# Exploring a nanobody interface with a glutamine amidotransferase

The target is a glutamine amidotransferase from the Terrabacteria group, possibly a single domain of it.

Target sequence: MPSNRDHLEALREADAIVREEVDKAGLTIWQYFAVVPDFRTTGVREGKHAYDWPCIIRCINTVDVMSAEVPELDWALLKRMTARVTAEVPDICRVCYDLAPKPVGTVEWE

Starting nanobody (VHH): QVQLVESGGGLVQAGGSLRLSCAASGSTDYAYQWGWYRQAPGKQRELVAAINRSGKIGYADSVKGRFTLSRDNAKNTVYLQMNSLKPEDTAVYYCNVEGLYDYWGQGTQVTVSS

Structure prediction before any mutation:
């Protein structure tokens, strides 16, 4: 059973990848980060069936600070982040992109 | 765990100024937004000003040109300089940090008398 510390390490690593890839893409996005909820799900790591944590990519853009929308990211970028996260971050086997716009507290999934 | 300590609130006459401070203790490595909200009696809490990880700053229309948000990364502190205060600015002001969790200060009262 992973500890809270192991779970946070996976979150740190996934978040670093998302930050790097969005920065390299040169996109102007207000907030972008990874969330790793502490539950297991089916997925694939390195071409094999796995039962590990999901990673949720959250991107929020705004017209002004008071409104929020979810940007449409290129499939190539989404697929690249998915491939990197599942290959490079131990114990993450699935990547999702969250289409729900911001309500307060949406970084908490548990 | 992050704790937020607010200071600088008080009573001031219309047209006056106040400077609010919010010092964060603990790690904010995963924070992606720092800001100030306010809540007047009988109203919903509203965002006043925010700064993101890249240093971009946004303001509510009602305070643009009068309020200035700044961040001192070395002190892990954000400031809200409030100038040309109006009675409508009377509220409890809350510091907020969004990161792994939503962290909130206890709030500081700002009262602007006419």
């Amino acid at each position: 059973m992973p500890s809270n510390r192991d779970h946070l390490e996976a979150l740190r690593e996934a978040d670093a990848i998302v930050r790097e890839e969005v920065d390299k893409a040169g996109l102007t996005i207000w907030q972008y980060f990874a969330v790793v909820p502490d539950f297991r799900t089916t997925g694939v790591r390195e071409g094999k069936h796995a039962y590990d944590w999901p990673c949720i990519i959250r991107c929020i853009n705004t017209v002004d600070v008071m409104s929020a929308e979810v940007p449409e990211l290129d499939w190539a970028l989404l697929k690249r982040m998915t491939a990197r996260v599942t290959a490079e971050v131990p114990d993450i086997c699935r990547v999702c992109y969250d289409l729900a716009p911001k309500p307060v507290g949406t970084v908490e999934w548990e | 765990q992050v704790q937020l300590v607010e200071s600088g609130g008080g009573l001031v006459q219309a047209g006056g100024s106040l400077r609010l401070s919010c010092a964060a203790s603990g790690s904010t490595d995963y924070a992606y937004q720092w800001g100030w909200y306010r809540q007047a009696p009988g109203k919903q809490r509203e965002l006043v000003a925010a700064i993101n990880r890249s240093g971009k700053i946004g303001y509510a229309d009602s305070v643009k040109g009068r309020f200035t948000l700044s961040r001192d990364n070395a002190k892990n502190t954000v400031y809200l300089q409030m100038n040309s205060l109006k009675p409508e600015d009377t509220a409890v002001y809350y510091c907020n940090v969004e990161g792994l969790y939503d962290y909130w200060g206890q709030g500081t009262q700002v009262t602007v008398s006419s």

The target's site combines helical residues (H7, L8, L11, D15, R19), a strand stretch (W30 to V35) and loop residues (T62 to V65, E108). All structures and binding effects here are inferred by computation, not observed in experiments.

Numbering is sequential along each chain, without an antibody scheme. Mutations are always in the binder, mostly in its three recognition loops, the CDRs. Each variant is made from and compared with the template, the best design so far.

## G to A at position 58, E to R at position 98

What does a methyl group in CDR2 do alongside a charge reversal in CDR3?

Prediction: Computed binding goes down. In the template, G58 only grazes target W30 and V65, while E98 hydrogen-bonds to target Q31 and forms a salt bridge with target K102. Arginine could repel that lysine, but the variant has no reliable placement, and neither mutation is tested alone. The template stays.

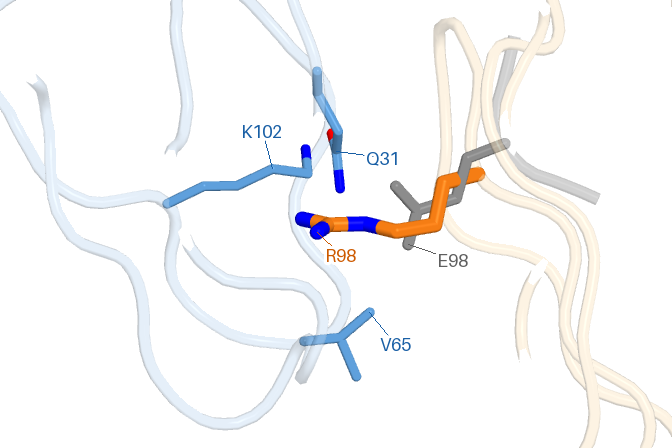
E to R at position 98 near target Q31, V65 and K102, with the old side chain gray, the new orange and target residues blue. The close-ups each come from a single predicted structure, whose polar contacts are dashed; the description keeps to bonds found in a majority of the models.

## I to Y at position 57

How does an aromatic ring fare at this CDR2 position?

Prediction: Computed binding holds about steady. Tyrosine, like isoleucine, only brushes target W30, so the ring finds little to do. Binder Y30 gains packing against target L8, but the template is unchanged.

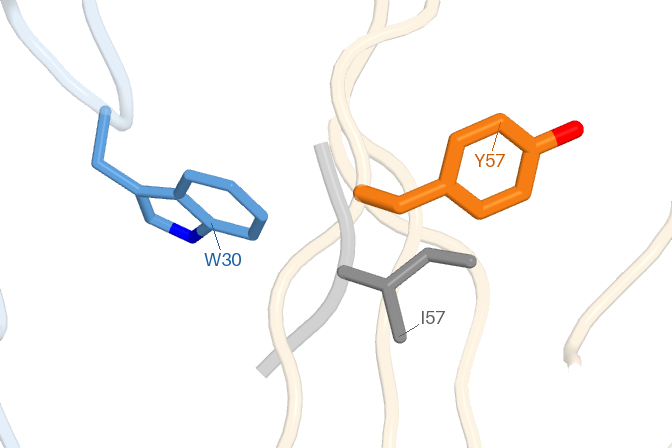
I to Y at position 57, with target W30.

## A to P at position 50

What happens with a more rigid residue in CDR2?

Prediction: Predicted affinity is essentially unchanged. Alanine scarcely reaches target W30 and V65, whereas proline's nonpolar ring rests against both. The closer fit brings no clear gain and is not kept.

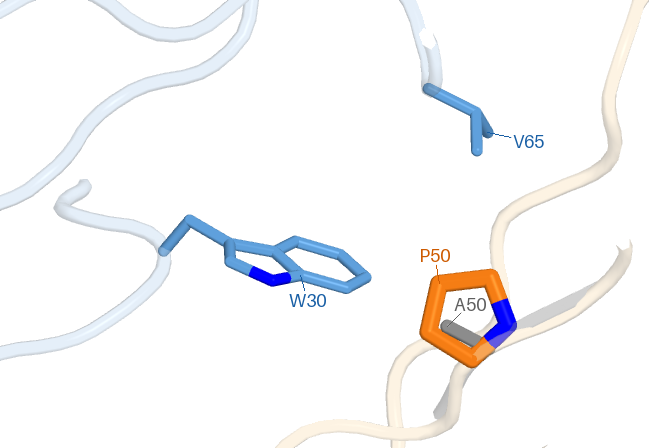
A to P at position 50, with target W30 and V65.

## R to F at position 53, Y to F at position 101

How does phenylalanine fare in both CDR2 and CDR3?

Prediction: Predicted affinity decreases sharply, and the template stays. Binder R53 forms a salt bridge with target D15, hydrogen-bonds to the backbone of target Y32 and lies against target R19 despite their like charges. Binder Y101 merely skims target V107. Losing arginine's polar bonds is the likelier cause, though the mutations come together and the variant's position is uncertain.

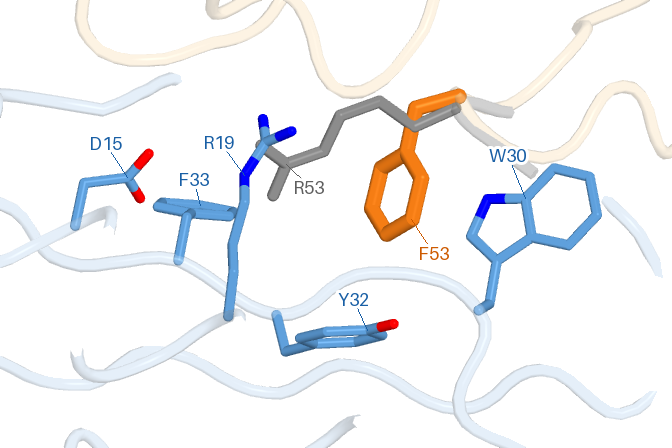
R to F at position 53, with target D15, R19 and Y32.

## I to T at position 51, N to D at position 52

What follows from more polarity at neighboring CDR2 positions?

Prediction: The pair is expected to hurt and is dropped. Binder I51 hardly meets target W30, but N52 packs against it and hydrogen-bonds to its backbone. Aspartate lacks asparagine's side-chain hydrogen-bond donor, which may matter. With no dependable model of the complex, a role for threonine remains open.

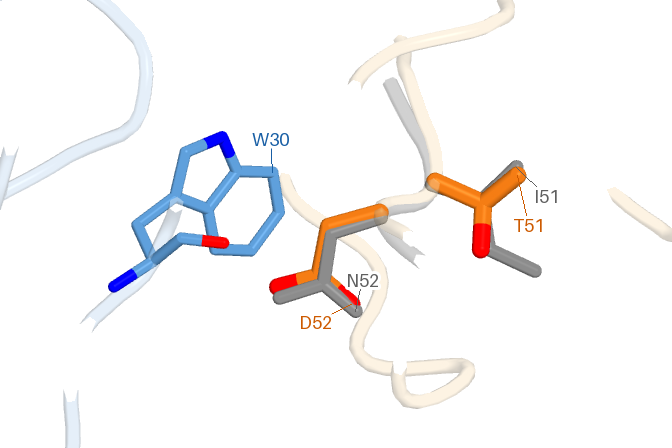
N to D at position 52 and I to T at position 51 near target W30, with the variant laid onto the earlier design's pose.

## R to T at position 53, G to Y at position 58

What if one CDR2 side chain shrinks while another grows?

Prediction: Computed binding falls, so the template stands. Threonine is too short and uncharged to reproduce R53's salt bridge with target D15, and tyrosine adds bulk where glycine sat near target W30 and V65. Either could contribute, and the variant cannot be placed with confidence.

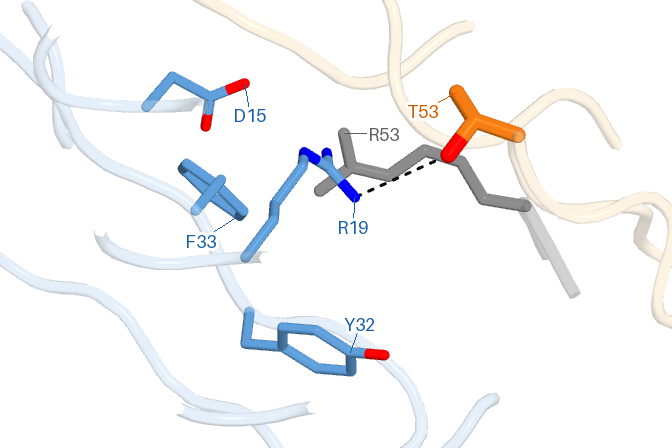
R to T at position 53, with target D15, R19 and Y32.

## Q to E at position 33, N to L at position 52

How does replacing an amide in both CDR1 and CDR2 play out?

Prediction: Predicted affinity decreases, and neither mutation is kept. Binder Q33 hydrogen-bonds to target W30 and Q31, and N52 to the backbone of target W30. Neither new side chain can donate a hydrogen bond, which plausibly loosens the hold on the strand, although no trustworthy pose emerges.

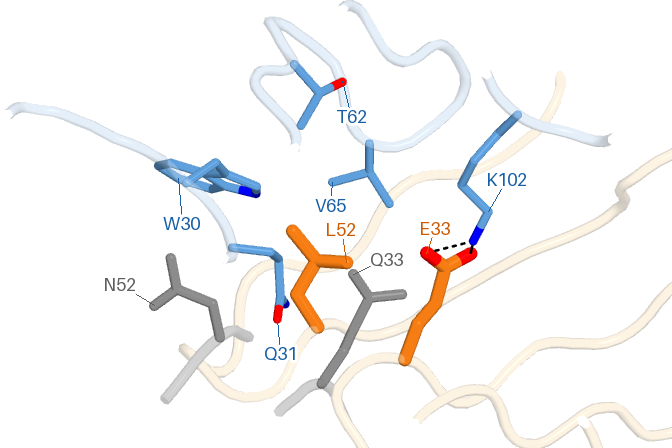
N to L at position 52 and Q to E at position 33, with target W30 and Q31.

## R to V at position 53

What does a small hydrophobic residue do here in CDR2?

Prediction: This mutation is expected to hurt severely, leaving the template in place. Valine's side chain can neither pair with target D15 nor bond to the backbone of target Y32, and no convincing binding geometry is found. As a lone mutation, it shows that position 53 matters, probably through arginine's reach and polar tip.

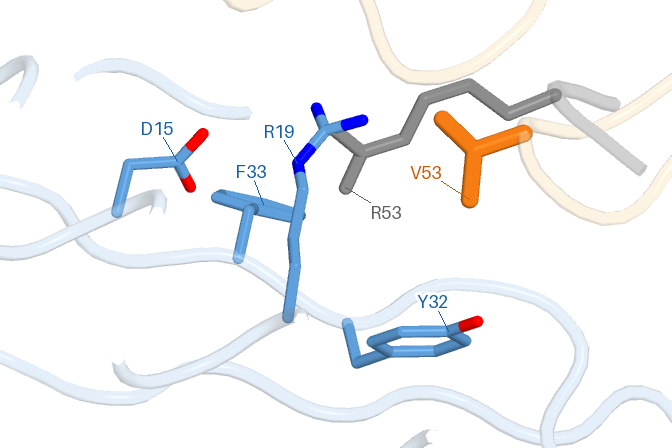
R to V at position 53, with target D15, R19 and Y32.

## G to E at position 58

How does an acidic side chain fare in place of this CDR2 glycine?

Prediction: Computed binding stays roughly level. Glutamate packs against target W30 and V63, going beyond glycine's faint contacts. However, the binder shifts, and its Y30 loses a hydrogen bond to target R12. Gain and loss may cancel, and the template remains.

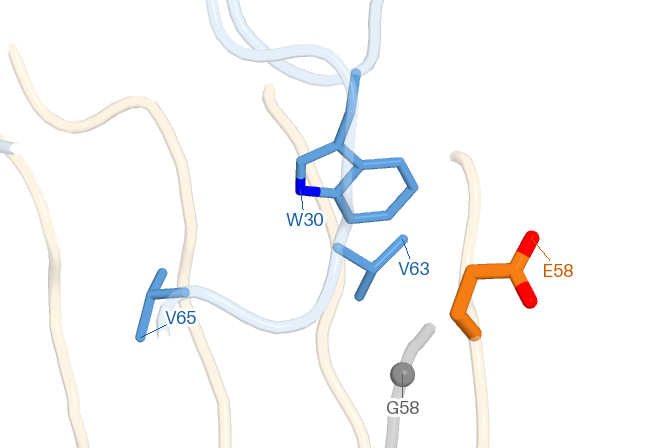
G to E at position 58, with target W30, V63 and V65.

## Y to H at position 32, I to T at position 57

What comes of a smaller ring in CDR1 and a hydroxyl in CDR2?

Prediction: Predicted affinity increases, and this variant becomes the template. Histidine packs against target Q31 and F33 as tyrosine did, while threonine touches target W30 as lightly as isoleucine did. These contacts do not explain the gain, and neither mutation can be credited alone.

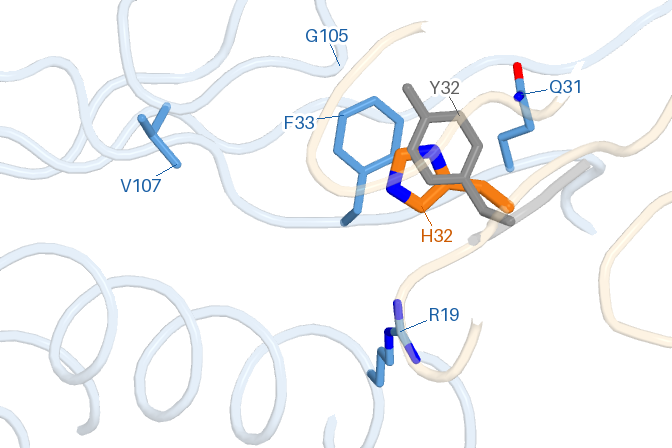
Y to H at position 32, with target Q31 and F33.

## H to W at position 32, Y to E at position 101

What about a larger ring in CDR1 with an acid in CDR3?

Prediction: Computed binding goes down, and the template is retained. Tryptophan keeps histidine's packing with target Q31 and F33. Binder Y101 rests on target P2 in this template, but glutamate finds no lasting partner. Binder K56 also loses its packing with target W30, and E98 its hydrogen bond to target Q31. These scattered losses may explain the decline.

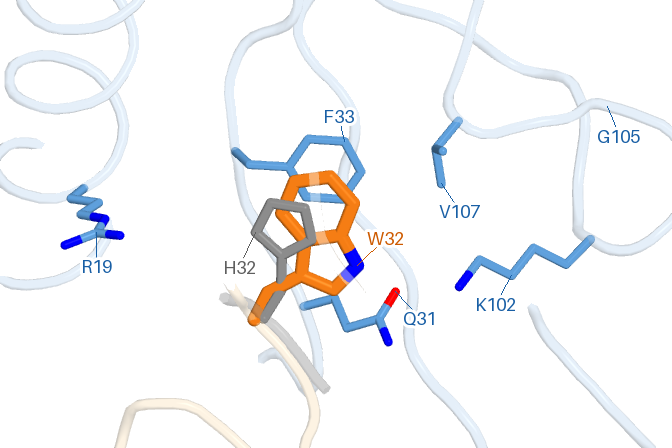
H to W at position 32, with target Q31 and F33.

## H to K at position 32, R to G at position 53

What happens when a positive charge moves from CDR2 to CDR1?

Prediction: The exchange is expected to hurt and is not adopted. Lysine keeps the packing with target Q31 and F33 and forms a salt bridge with target D15, though near the positive target R19. Glycine gives up R53's packing against that arginine and makes no stable contact. Even with a new backbone hydrogen bond between binder D102 and target E108, the relocated charge apparently cannot substitute for R53.

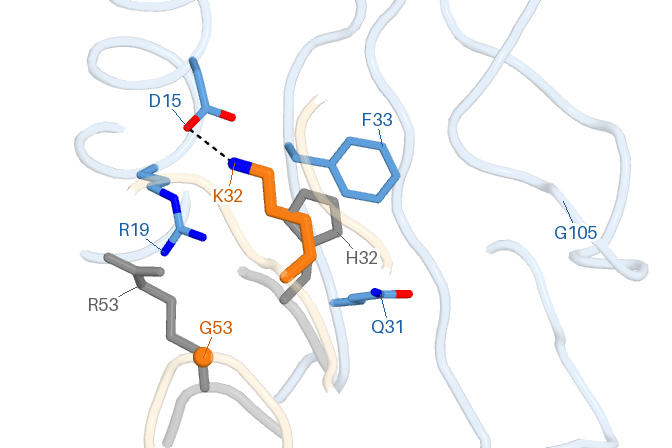
H to K at position 32 and R to G at position 53, with target D15, R19, Q31 and F33.

## Y to N at position 30, K to R at position 56

How does a small amide in CDR1 combine with a different base in CDR2?

Prediction: Predicted affinity hardly moves, and the template stays. Binder Y30 packs against target R12, whereas asparagine only skims target R12, D15 and R19. Arginine lies on target W30 as lysine did. The binder shifts, bringing its Y37, L100 and Y101 against target G105, R12 and L8 respectively, which perhaps compensates.

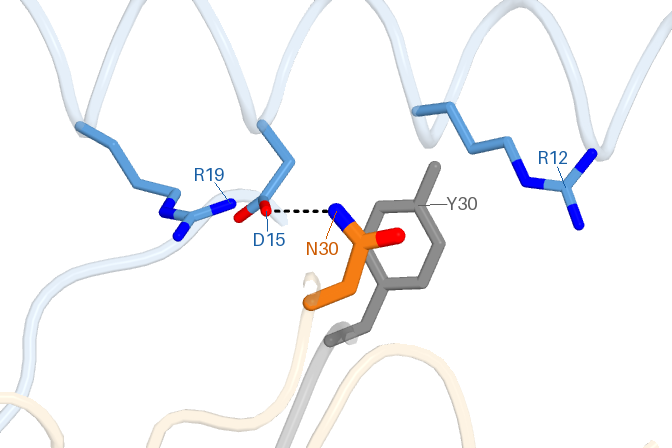
Y to N at position 30, with target R12, D15 and R19.

## G to L at position 58

What does a branched hydrophobic side chain do at this CDR2 position?

Prediction: Computed binding goes up, making this the new template. Leucine packs against target W30 and V65, which glycine only grazed. Covering that nonpolar surface probably outweighs the loss of packing between binder H32 and target Q31.

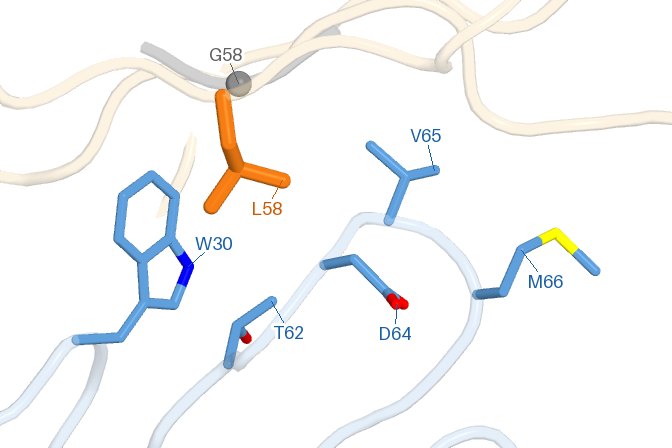
G to L at position 58, with target W30 and V65.

## D to Y at position 29, L to F at position 58

How do added aromatic rings in CDR1 and CDR2 fare?

Prediction: Predicted affinity drops steeply, so the template stands. D29's backbone hydrogen bond to target R19 gives way to tyrosine packing against target R12. Phenylalanine meets target V63 instead of W30 and V65. The binder shifts, and its framework L47 also leaves target V65. New contacts with target Q31, from H32 packing and a Q33 hydrogen bond replacing Q33 packing, seem insufficient. Either ring could be responsible.

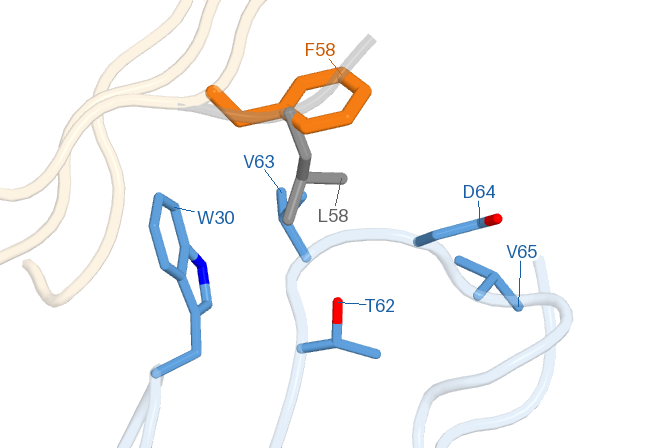
L to F at position 58, with target W30, V63 and V65.

## A to Y at position 50, R to K at position 53

What does added bulk do alongside a charge-preserving swap in CDR2?

Prediction: Computed binding falls sharply, and both mutations are discarded. Tyrosine may crowd target W30, which alanine just reaches. Lysine keeps the charge but lacks the flat tip of R53, which packs against target R19. The variant has no reliable pose, so lysine alone cannot be judged.

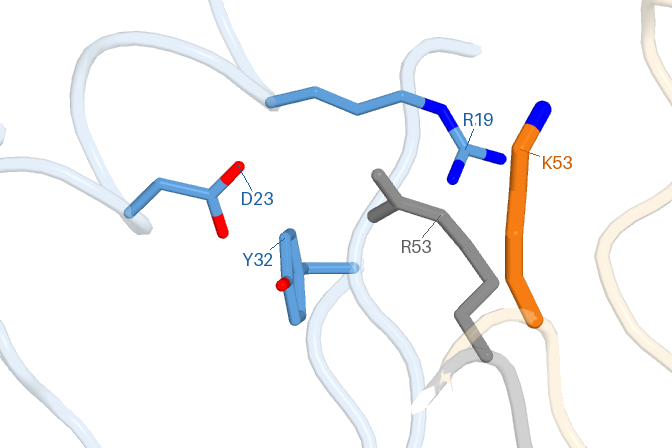
R to K at position 53, with target R19, D23 and Y32.

## N to I at position 52, T to Y at position 57

What follows from two less polar side chains in CDR2?

Prediction: The pair is expected to hurt badly, and the template is kept. Isoleucine cannot reproduce N52's hydrogen bond to the backbone of target W30, while T57 only brushes that residue. Tyrosine at 57 was neutral in the starting design, so position 52 is the likelier cause, though the variant's placement is uncertain.

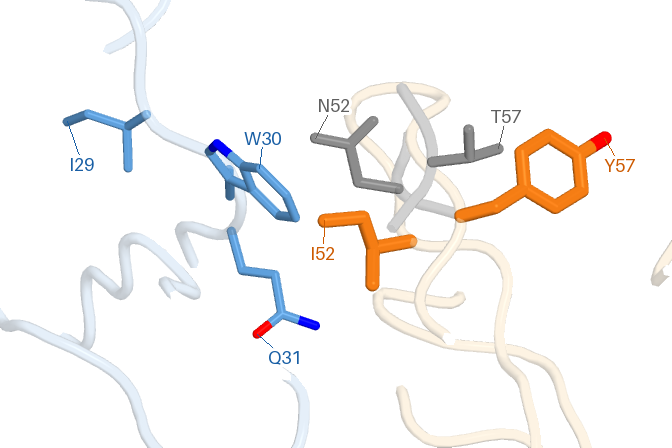
N to I at position 52 and T to Y at position 57, with target I29, W30 and Q31.

## A to P at position 50, L to Y at position 100

How does proline in CDR2 combine with tyrosine in CDR3?

Prediction: Predicted affinity increases, and this variant becomes the template. Proline turns alanine's light touch on target W30 into packing with W30 and V65. Tyrosine, like leucine, covers target L8 and L11. Binder Y30 leaves target R12 to pack against D15 and hydrogen-bond to the backbone of A34, while binder L58 loses target V65. Proline alone was neutral in the starting design, hinting at a role for tyrosine, but the template has since changed.

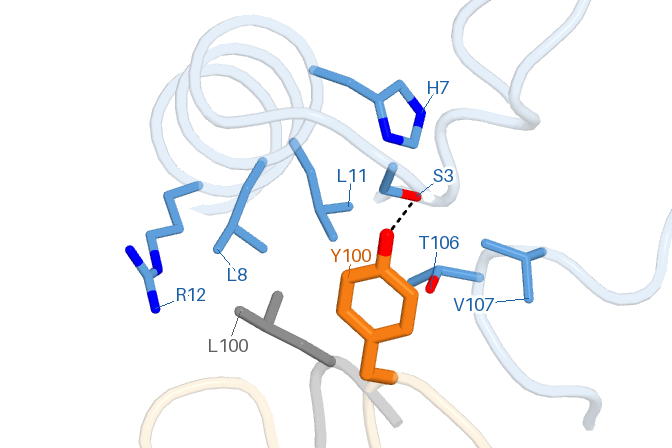
L to Y at position 100, with target L8 and L11.

## What this target wants from a binder

The best design carries H32, P50, T57, L58 and Y100. Its predicted affinity is far higher than the starting design's, and its modelled interface is moderately confident.

Final sequence: QVQLVESGGGLVQAGGSLRLSCAASGSTDYAHQWGWYRQAPGKQRELVAPINRSGKTLYADSVKGRFTLSRDNAKNTVYLQMNSLKPEDTAVYYCNVEGYYDYWGQGTQVTVSS

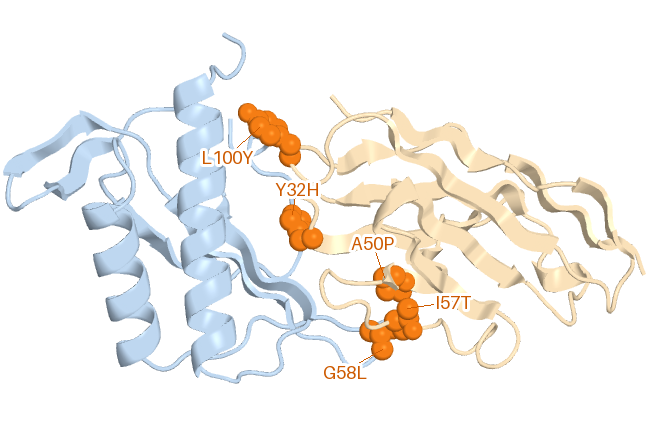
The whole final complex, with the target pale blue, the binder pale orange and side chains that differ from the start as orange spheres.

The predictions favor keeping arginine at binder position 53, where it reaches target D15, R19 and the Y32 backbone. They also favor hydrogen bonds to target W30 and Q31, supplied by the binder's amides N52 and Q33, its H32 and its E98.

Around target W30 and the T62 to V65 loop, they favor moderately sized nonpolar side chains: leucine at 58, with P50 and framework L47 alongside. On the target's helix, binder Y100 covers L8 and L11, and binder Y30 meets L11 and D15. Position 57 makes little contact and appears tolerant.

The predictions argue against replacing R53 or N52, since every such variant lowers computed binding. Aromatic rings at 50 or 58, arginine at 98 and glutamate at 33 or 101 also look unfavorable, though that evidence comes only from paired mutations.